Substitutions in a minibinder against a Pseudomonas aeruginosa chemotaxis protein

The target is a methyl-accepting chemotaxis protein from Pseudomonas aeruginosa.

Target sequence: PSLDSLQPHVQSIASVLGLIRYIADQTNLLALNSDIDSASAGYAGRGVAVVADEVRALASRTQQSTQEIQGMIDRLQQGTNAAVYAMRRSCEADEGTSIQANQAGDSLDAIAQLIATINAMNAQIASDAEEQTA

Starting binder sequence: MSIEEILKMILEIVDEMIEALDKQIKTPINAKIVTPSLYGLADKREMLKEIKKEVEKLLKEEEENNN

Co-folded model of the target and the binder:
């Protein structure tokens, strides 16, 4: 359950990063237009141009930073998926005490594969059994 | 790096963007003239504030899960 709930949080973060990146791109364009609008209206304040340049620079760094964070999230997602896969294989190995679920027919094919694994593991603990679930 | 650390980095980015937009919106020239570009900047600032709330919610949930 906790590993399954982790994946929705990662997707939520990815969505937030996408929105931030979109807003950064739009902010960059709007800051440029704000400079143009001010010049067109006849205002020549140096403070306006400097602030607009600072907003555009920040928007650009934000786009780069969100890409870097997205990479970190992608690596975390890959690690989470690998951990879920490993847990499923471990559960299947531990449950090699034959699968009594309503899926017994499908489990018999998985049990043939699990029996080889369980024989290697039974020297350690006699309780392990696992079956592969599609 | 943990999800909590990632969320804190995102929150810092959002805060910096909000502060920069506040600065742009509040310059003396923009206080006198409402332009289409200024209106767009104010809209993006409000969107960032909503994003900040969502990030803060996710961070609080992560801190509770880690404690």

All structures and effects on binding described here are predicted by computation, and none is measured.

The first variant, L58M in the binder's second helix, is computed to be favorable. Leucine packs against target S12, while methionine also reaches I13, and binder E61 gains a hydrogen bond to target H9. The longer, flexible side chain probably fits this patch better. The variant becomes the working design.

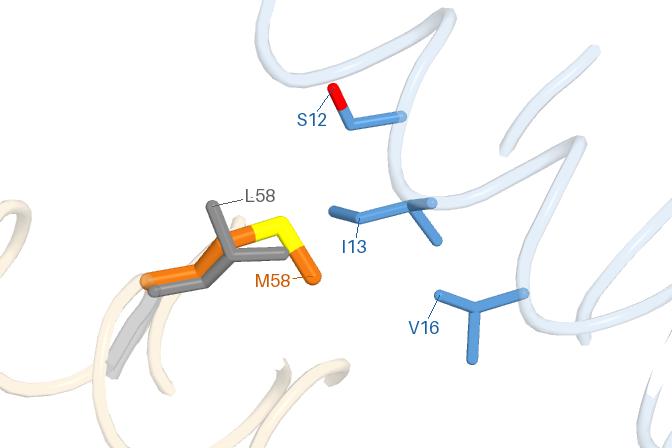
L58M beside target S12, I13 and V16, with the old side chain gray, the new one orange and target residues blue. Each close-up shows one of several predicted models, with close polar atoms joined by dashes; the text follows the consensus of the predictions, so the two can differ.

I6R, in the first helix, is computed to be strongly unfavorable. The isoleucine rests against target I73, whereas the arginine variant has no reliable predicted pose. A charged group is probably a poor match for this hydrophobic surface. I6 stays.

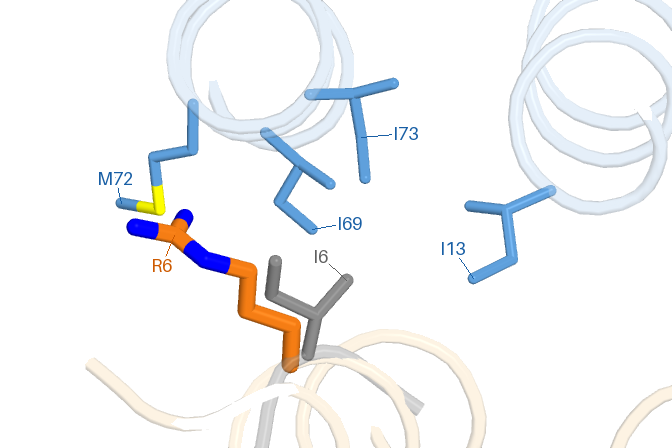
I6R, overlaid on the earlier pose, with target I13, I69, M72 and I73.

For I51K, in the second helix, the computed effect is unfavorable. Isoleucine packs on target L19 and I20; lysine keeps L19 but trades I20 for V16. Binder I33 gains contacts with target A41 and A44, but these apparently do not offset a charge among aliphatic side chains. I51 is retained.

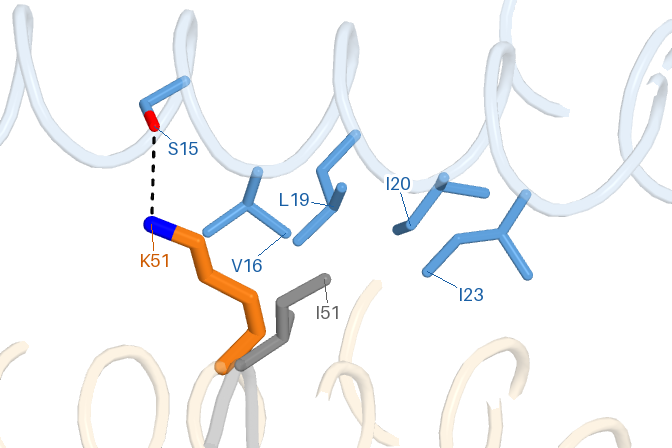
I51K with target V16, L19, I20 and I23.

A20G, in the first helix, is computed to be favorable. Both alanine and glycine only graze target L58, so the local contacts do not explain the gain. Elsewhere, binder I6 picks up target I13 and binder L41 picks up V55, while the E61 hydrogen bond to target H9 disappears. Removing the methyl group may let the helices settle differently. G20 enters the working design.

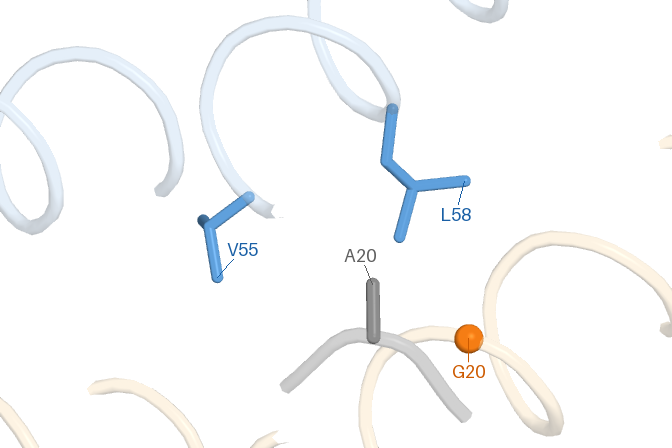
A20G near target V55 and L58.

Together, E16L and K44I are computed to be unfavorable. Binder E16 forms a salt bridge with target R61, which leucine gives up for a glancing contact with L58. At binder position 44, lysine packs on target I23 and Q26, and isoleucine on Q26, T27 and L30. The lost charge pair may matter, but the two effects cannot be separated. Neither substitution is kept.

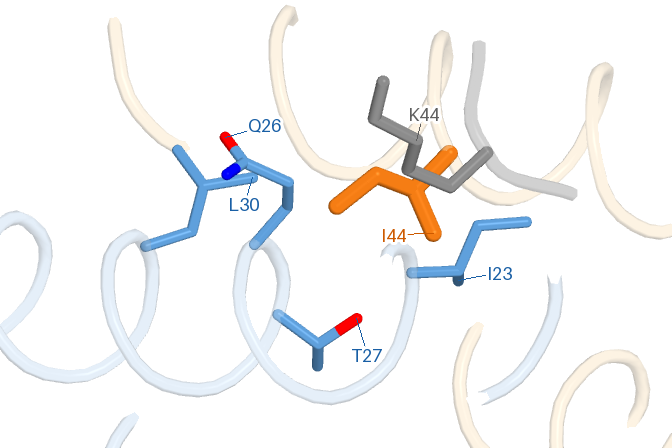
K44I with target I23, Q26, T27 and L30.

The pair L48Q and I51E is computed to be strongly unfavorable. The original residues cover target I23, L19 and I20, and without them no dependable pose emerges. As with I51K, polar groups seem ill suited to this hydrophobic stretch, though the share of each substitution is unknown. Both are discarded.

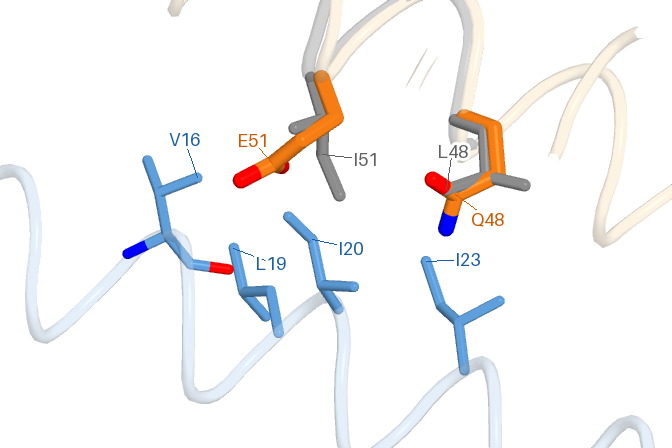
I51E and L48Q, overlaid on the earlier pose, with target V16, L19, I20 and I23.

Combining I13Y with K44H has a strongly unfavorable computed effect. Tyrosine keeps the isoleucine's packing on target S65 and I69 and adds a hydrogen bond to S65. Histidine keeps target I23 and Q26, adds L30 and hydrogen-bonds to T27. Binder Q24 loses a hydrogen bond to target E54. The contacts hardly account for so large a decline, although either ring could be too bulky. The working design is unchanged.

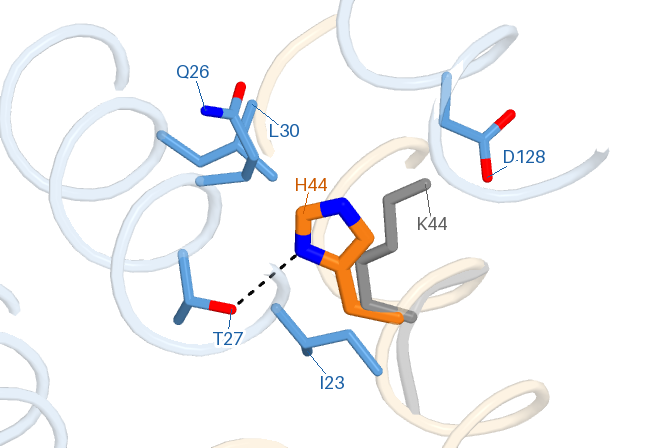
K44H with target I23, Q26, T27 and L30, the old binder overlaid on the new pose.

K44N alone is computed to be favorable. Asparagine retains the packing on target I23, releases Q26 and hydrogen-bonds to T27. Binder Q24 gains a hydrogen bond to target S34, and binder I13 moves from target I69 to T62. The E16 salt bridge to target R61 is lost, so a design can improve without it. Since histidine also bonded to T27, that bond is no guarantee, and the compact size of the amide may help. N44 is carried forward.

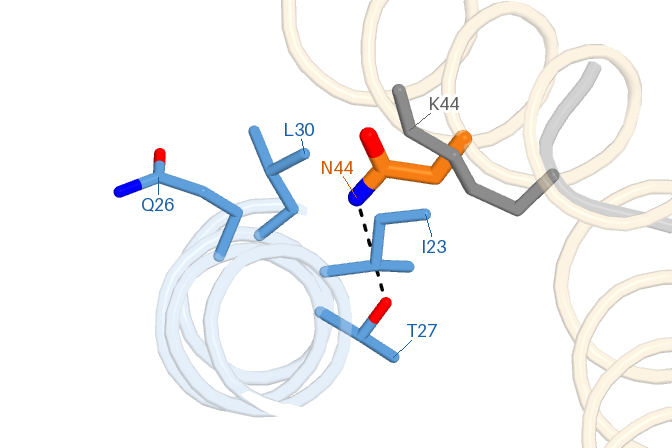
K44N with target I23, Q26, T27 and L30.

I10F with S37A is computed to be strongly unfavorable. At binder position 10, isoleucine contacts target L17, while phenylalanine spreads across I13, V16, L17, I20 and I69. At position 37, alanine keeps target S34 but loses the serine's contact with N33 and hydrogen bond to D37. Binder M17 also leaves target A24 and T27. Crowding by the ring, the missing bond or both could be responsible, and the pair is dropped.

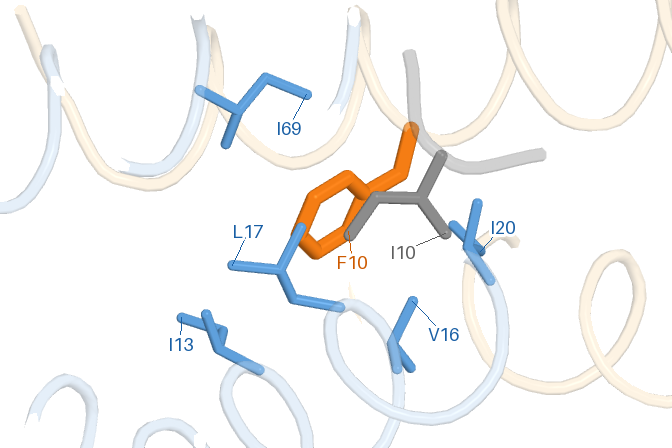
I10F with target I13, V16, L17, I20 and I69.

On its own, I10Y is computed to be unfavorable. Tyrosine reaches the same residues as phenylalanine and hydrogen-bonds to the backbone of target I13. However, binder L7 loses target I13, and binder L21 loses T27. An aromatic ring here seems to win contacts at the expense of the fit elsewhere, so I10 remains.

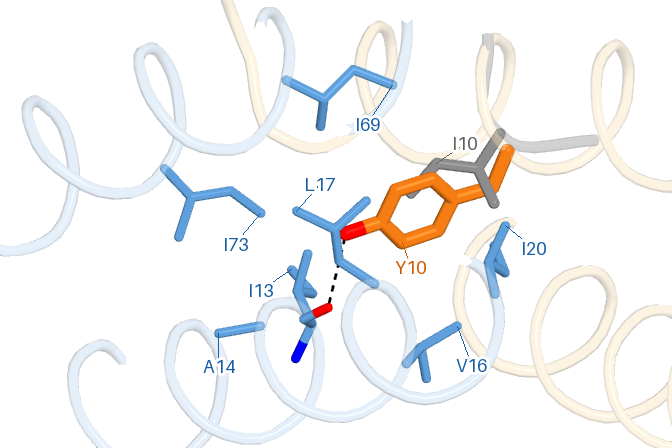
I10Y with target I13, V16, L17, I20 and I69, the old binder overlaid on the new pose.

Pairing S37A with M58F also gives an unfavorable computed result. Alanine again gives up target N33 and D37, and phenylalanine touches only S12 where methionine touches H9 and S12. The pose shifts, and binder Q24 switches its hydrogen bond from target S34 to E54. S37A is never tested alone, so its part is uncertain. The working design keeps S37 and M58.

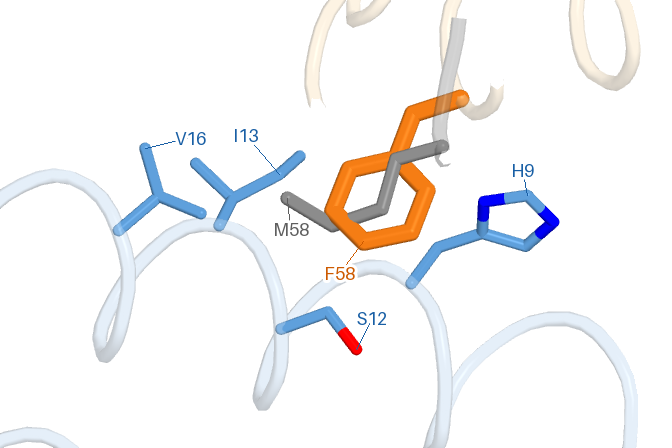
M58F with target H9, S12, I13 and V16.

I3M and E61A are jointly computed to be unfavorable. Methionine preserves the isoleucine's contact with target I13 and adds H9. Binder E61, which in the working design again packs on and hydrogen-bonds to target H9, becomes an alanine with no lasting contact. Losing that polar partner is a plausible cause, though not an isolated one. Neither is adopted.

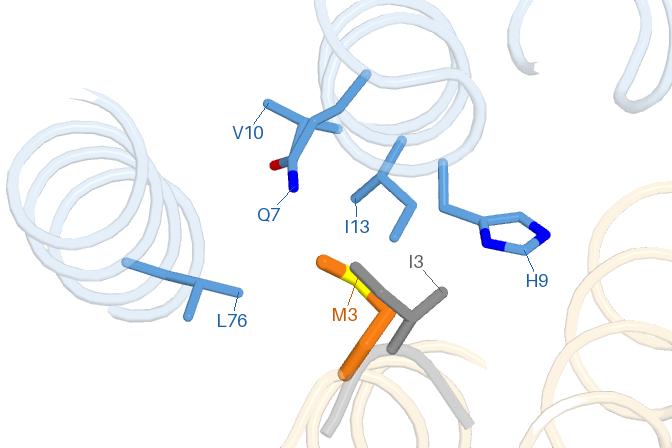
I3M with target H9, V10, I13 and L76.

At the start of the second helix, P36H is computed to be unfavorable. Proline just brushes target D37, and histidine makes no persistent contact. Binder Q24 loses its hydrogen bond to target S34 and its packing on A52. Proline may help indirectly by fixing the geometry of the helix start, and it stays.

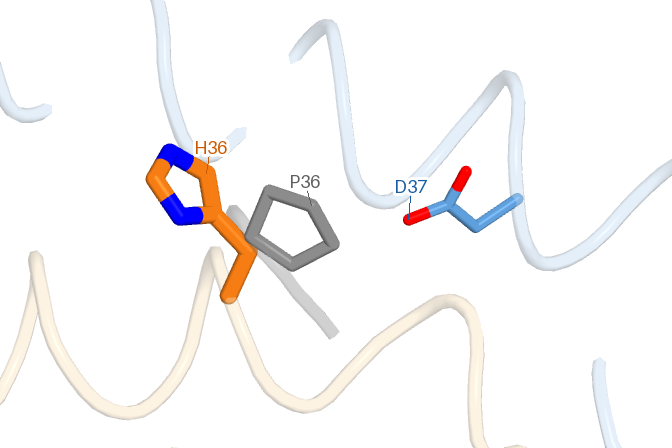
P36H near target D37.

The computed effect of P28M with K32G is favorable. Proline 28, in the binder's first helix, has no stable target contact, whereas methionine packs on target S34 and V48. Neither lysine nor glycine at loop position 32 holds a contact. Nearby, binder T27 gains target G47 and V51, and binder I33 exchanges Y43 for S38. New packing and a more flexible turn could both contribute. Both substitutions join the working design.

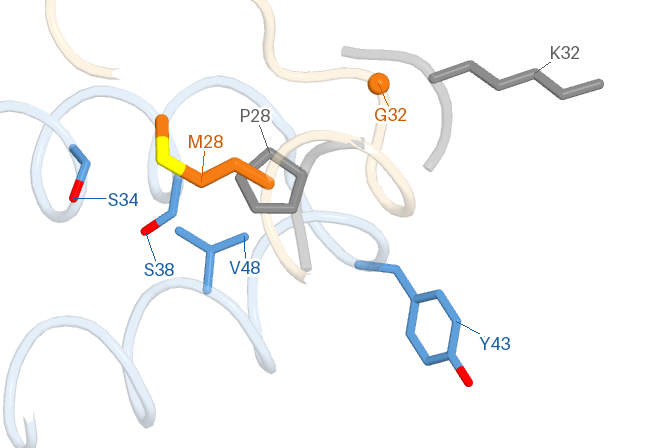
P28M and K32G with target S34, S38, Y43 and V48.

L21V with M28L is computed to be roughly neutral. Leucine 21 only skims target T27 and V55, and valine skims T27. Leucine at position 28 covers target S34 and V48 just as methionine does, which suggests that either aliphatic side chain can serve. The working design stays as it is.

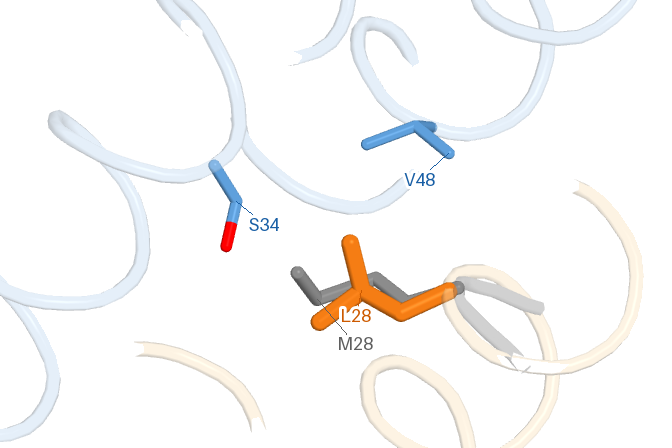
M28L with target S34 and V48.

L41A, in the second helix, makes little computed difference. Leucine packs on target L30, which alanine scarcely reaches. Binder S37 regains a hydrogen bond to target D37, while binder Q24 loses V51 and A52. The L30 contact appears dispensable, or its loss is compensated. L41 is left in place.

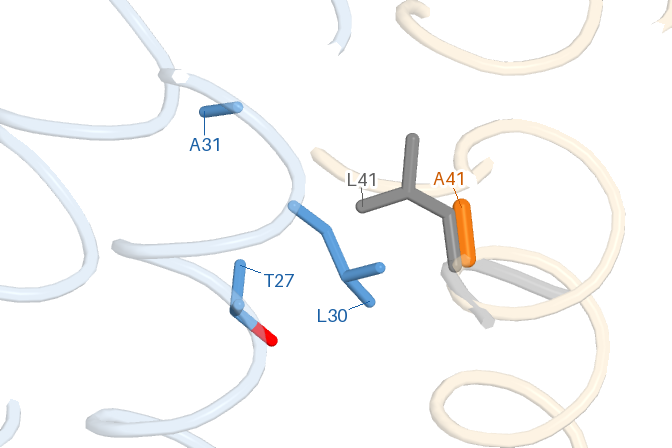
L41A with target T27, L30 and A31.

The loop substitution T35N is likewise computed to be about neutral. Threonine packs on and hydrogen-bonds to target D37, and asparagine keeps only the bond, which may be the part that matters. T35 is retained.

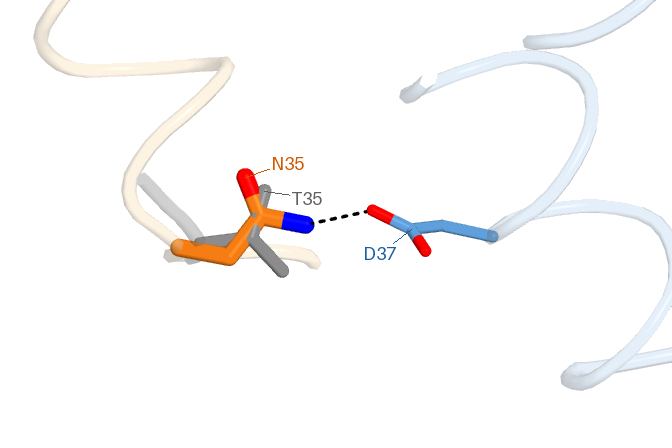
T35N with target D37, the old binder overlaid on the new pose.

The best design carries A20G, P28M, K32G, K44N and L58M. It is computed to be far more favorable than the start, with a confidently predicted interface.

Final binder sequence: MSIEEILKMILEIVDEMIEGLDKQIKTMINAGIVTPSLYGLADNREMLKEIKKEVEKMLKEEEENNN

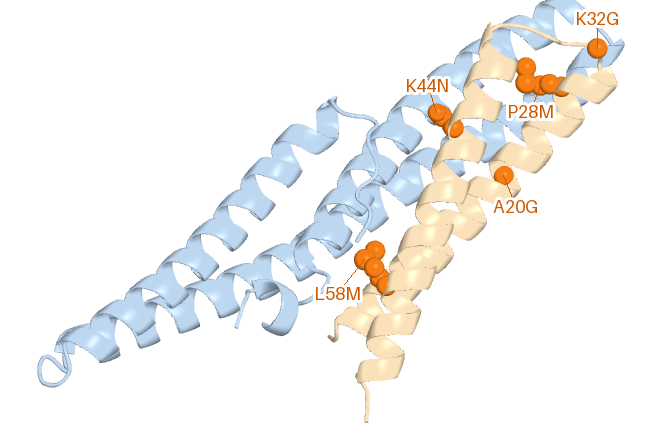
The final complex, with the target pale blue, the binder pale orange and side chains that differ from the start as orange spheres.

The predictions favor an extended aliphatic face on the binder. I6 meets target I73, I10 meets L17 and I69, and L48 and I51 cover L19, I20 and I23. Methionine at binder position 58 suits target H9, S12 and I13, methionine or leucine at 28 suits S34 and V48, and glycine is preferred to alanine at 20. Polar residues complete the modelled interface: binder N44 bonds to target T27, Q24 to S34, T35 to D37, and E61 and E62 to H9, while K23 pairs with E54.

The predictions argue against charge at binder positions 6 and 51, an aromatic ring at 10, and histidine in place of P36. Rings at 13, 44 and 58 and removal of the S37 or E61 side-chain bonds are also suspect, though tested only in combination. Positions 21, 35 and 41 appear more tolerant. Overall, moderately sized side chains that preserve their neighbors' fit are favored over large ones that simply touch more of the target.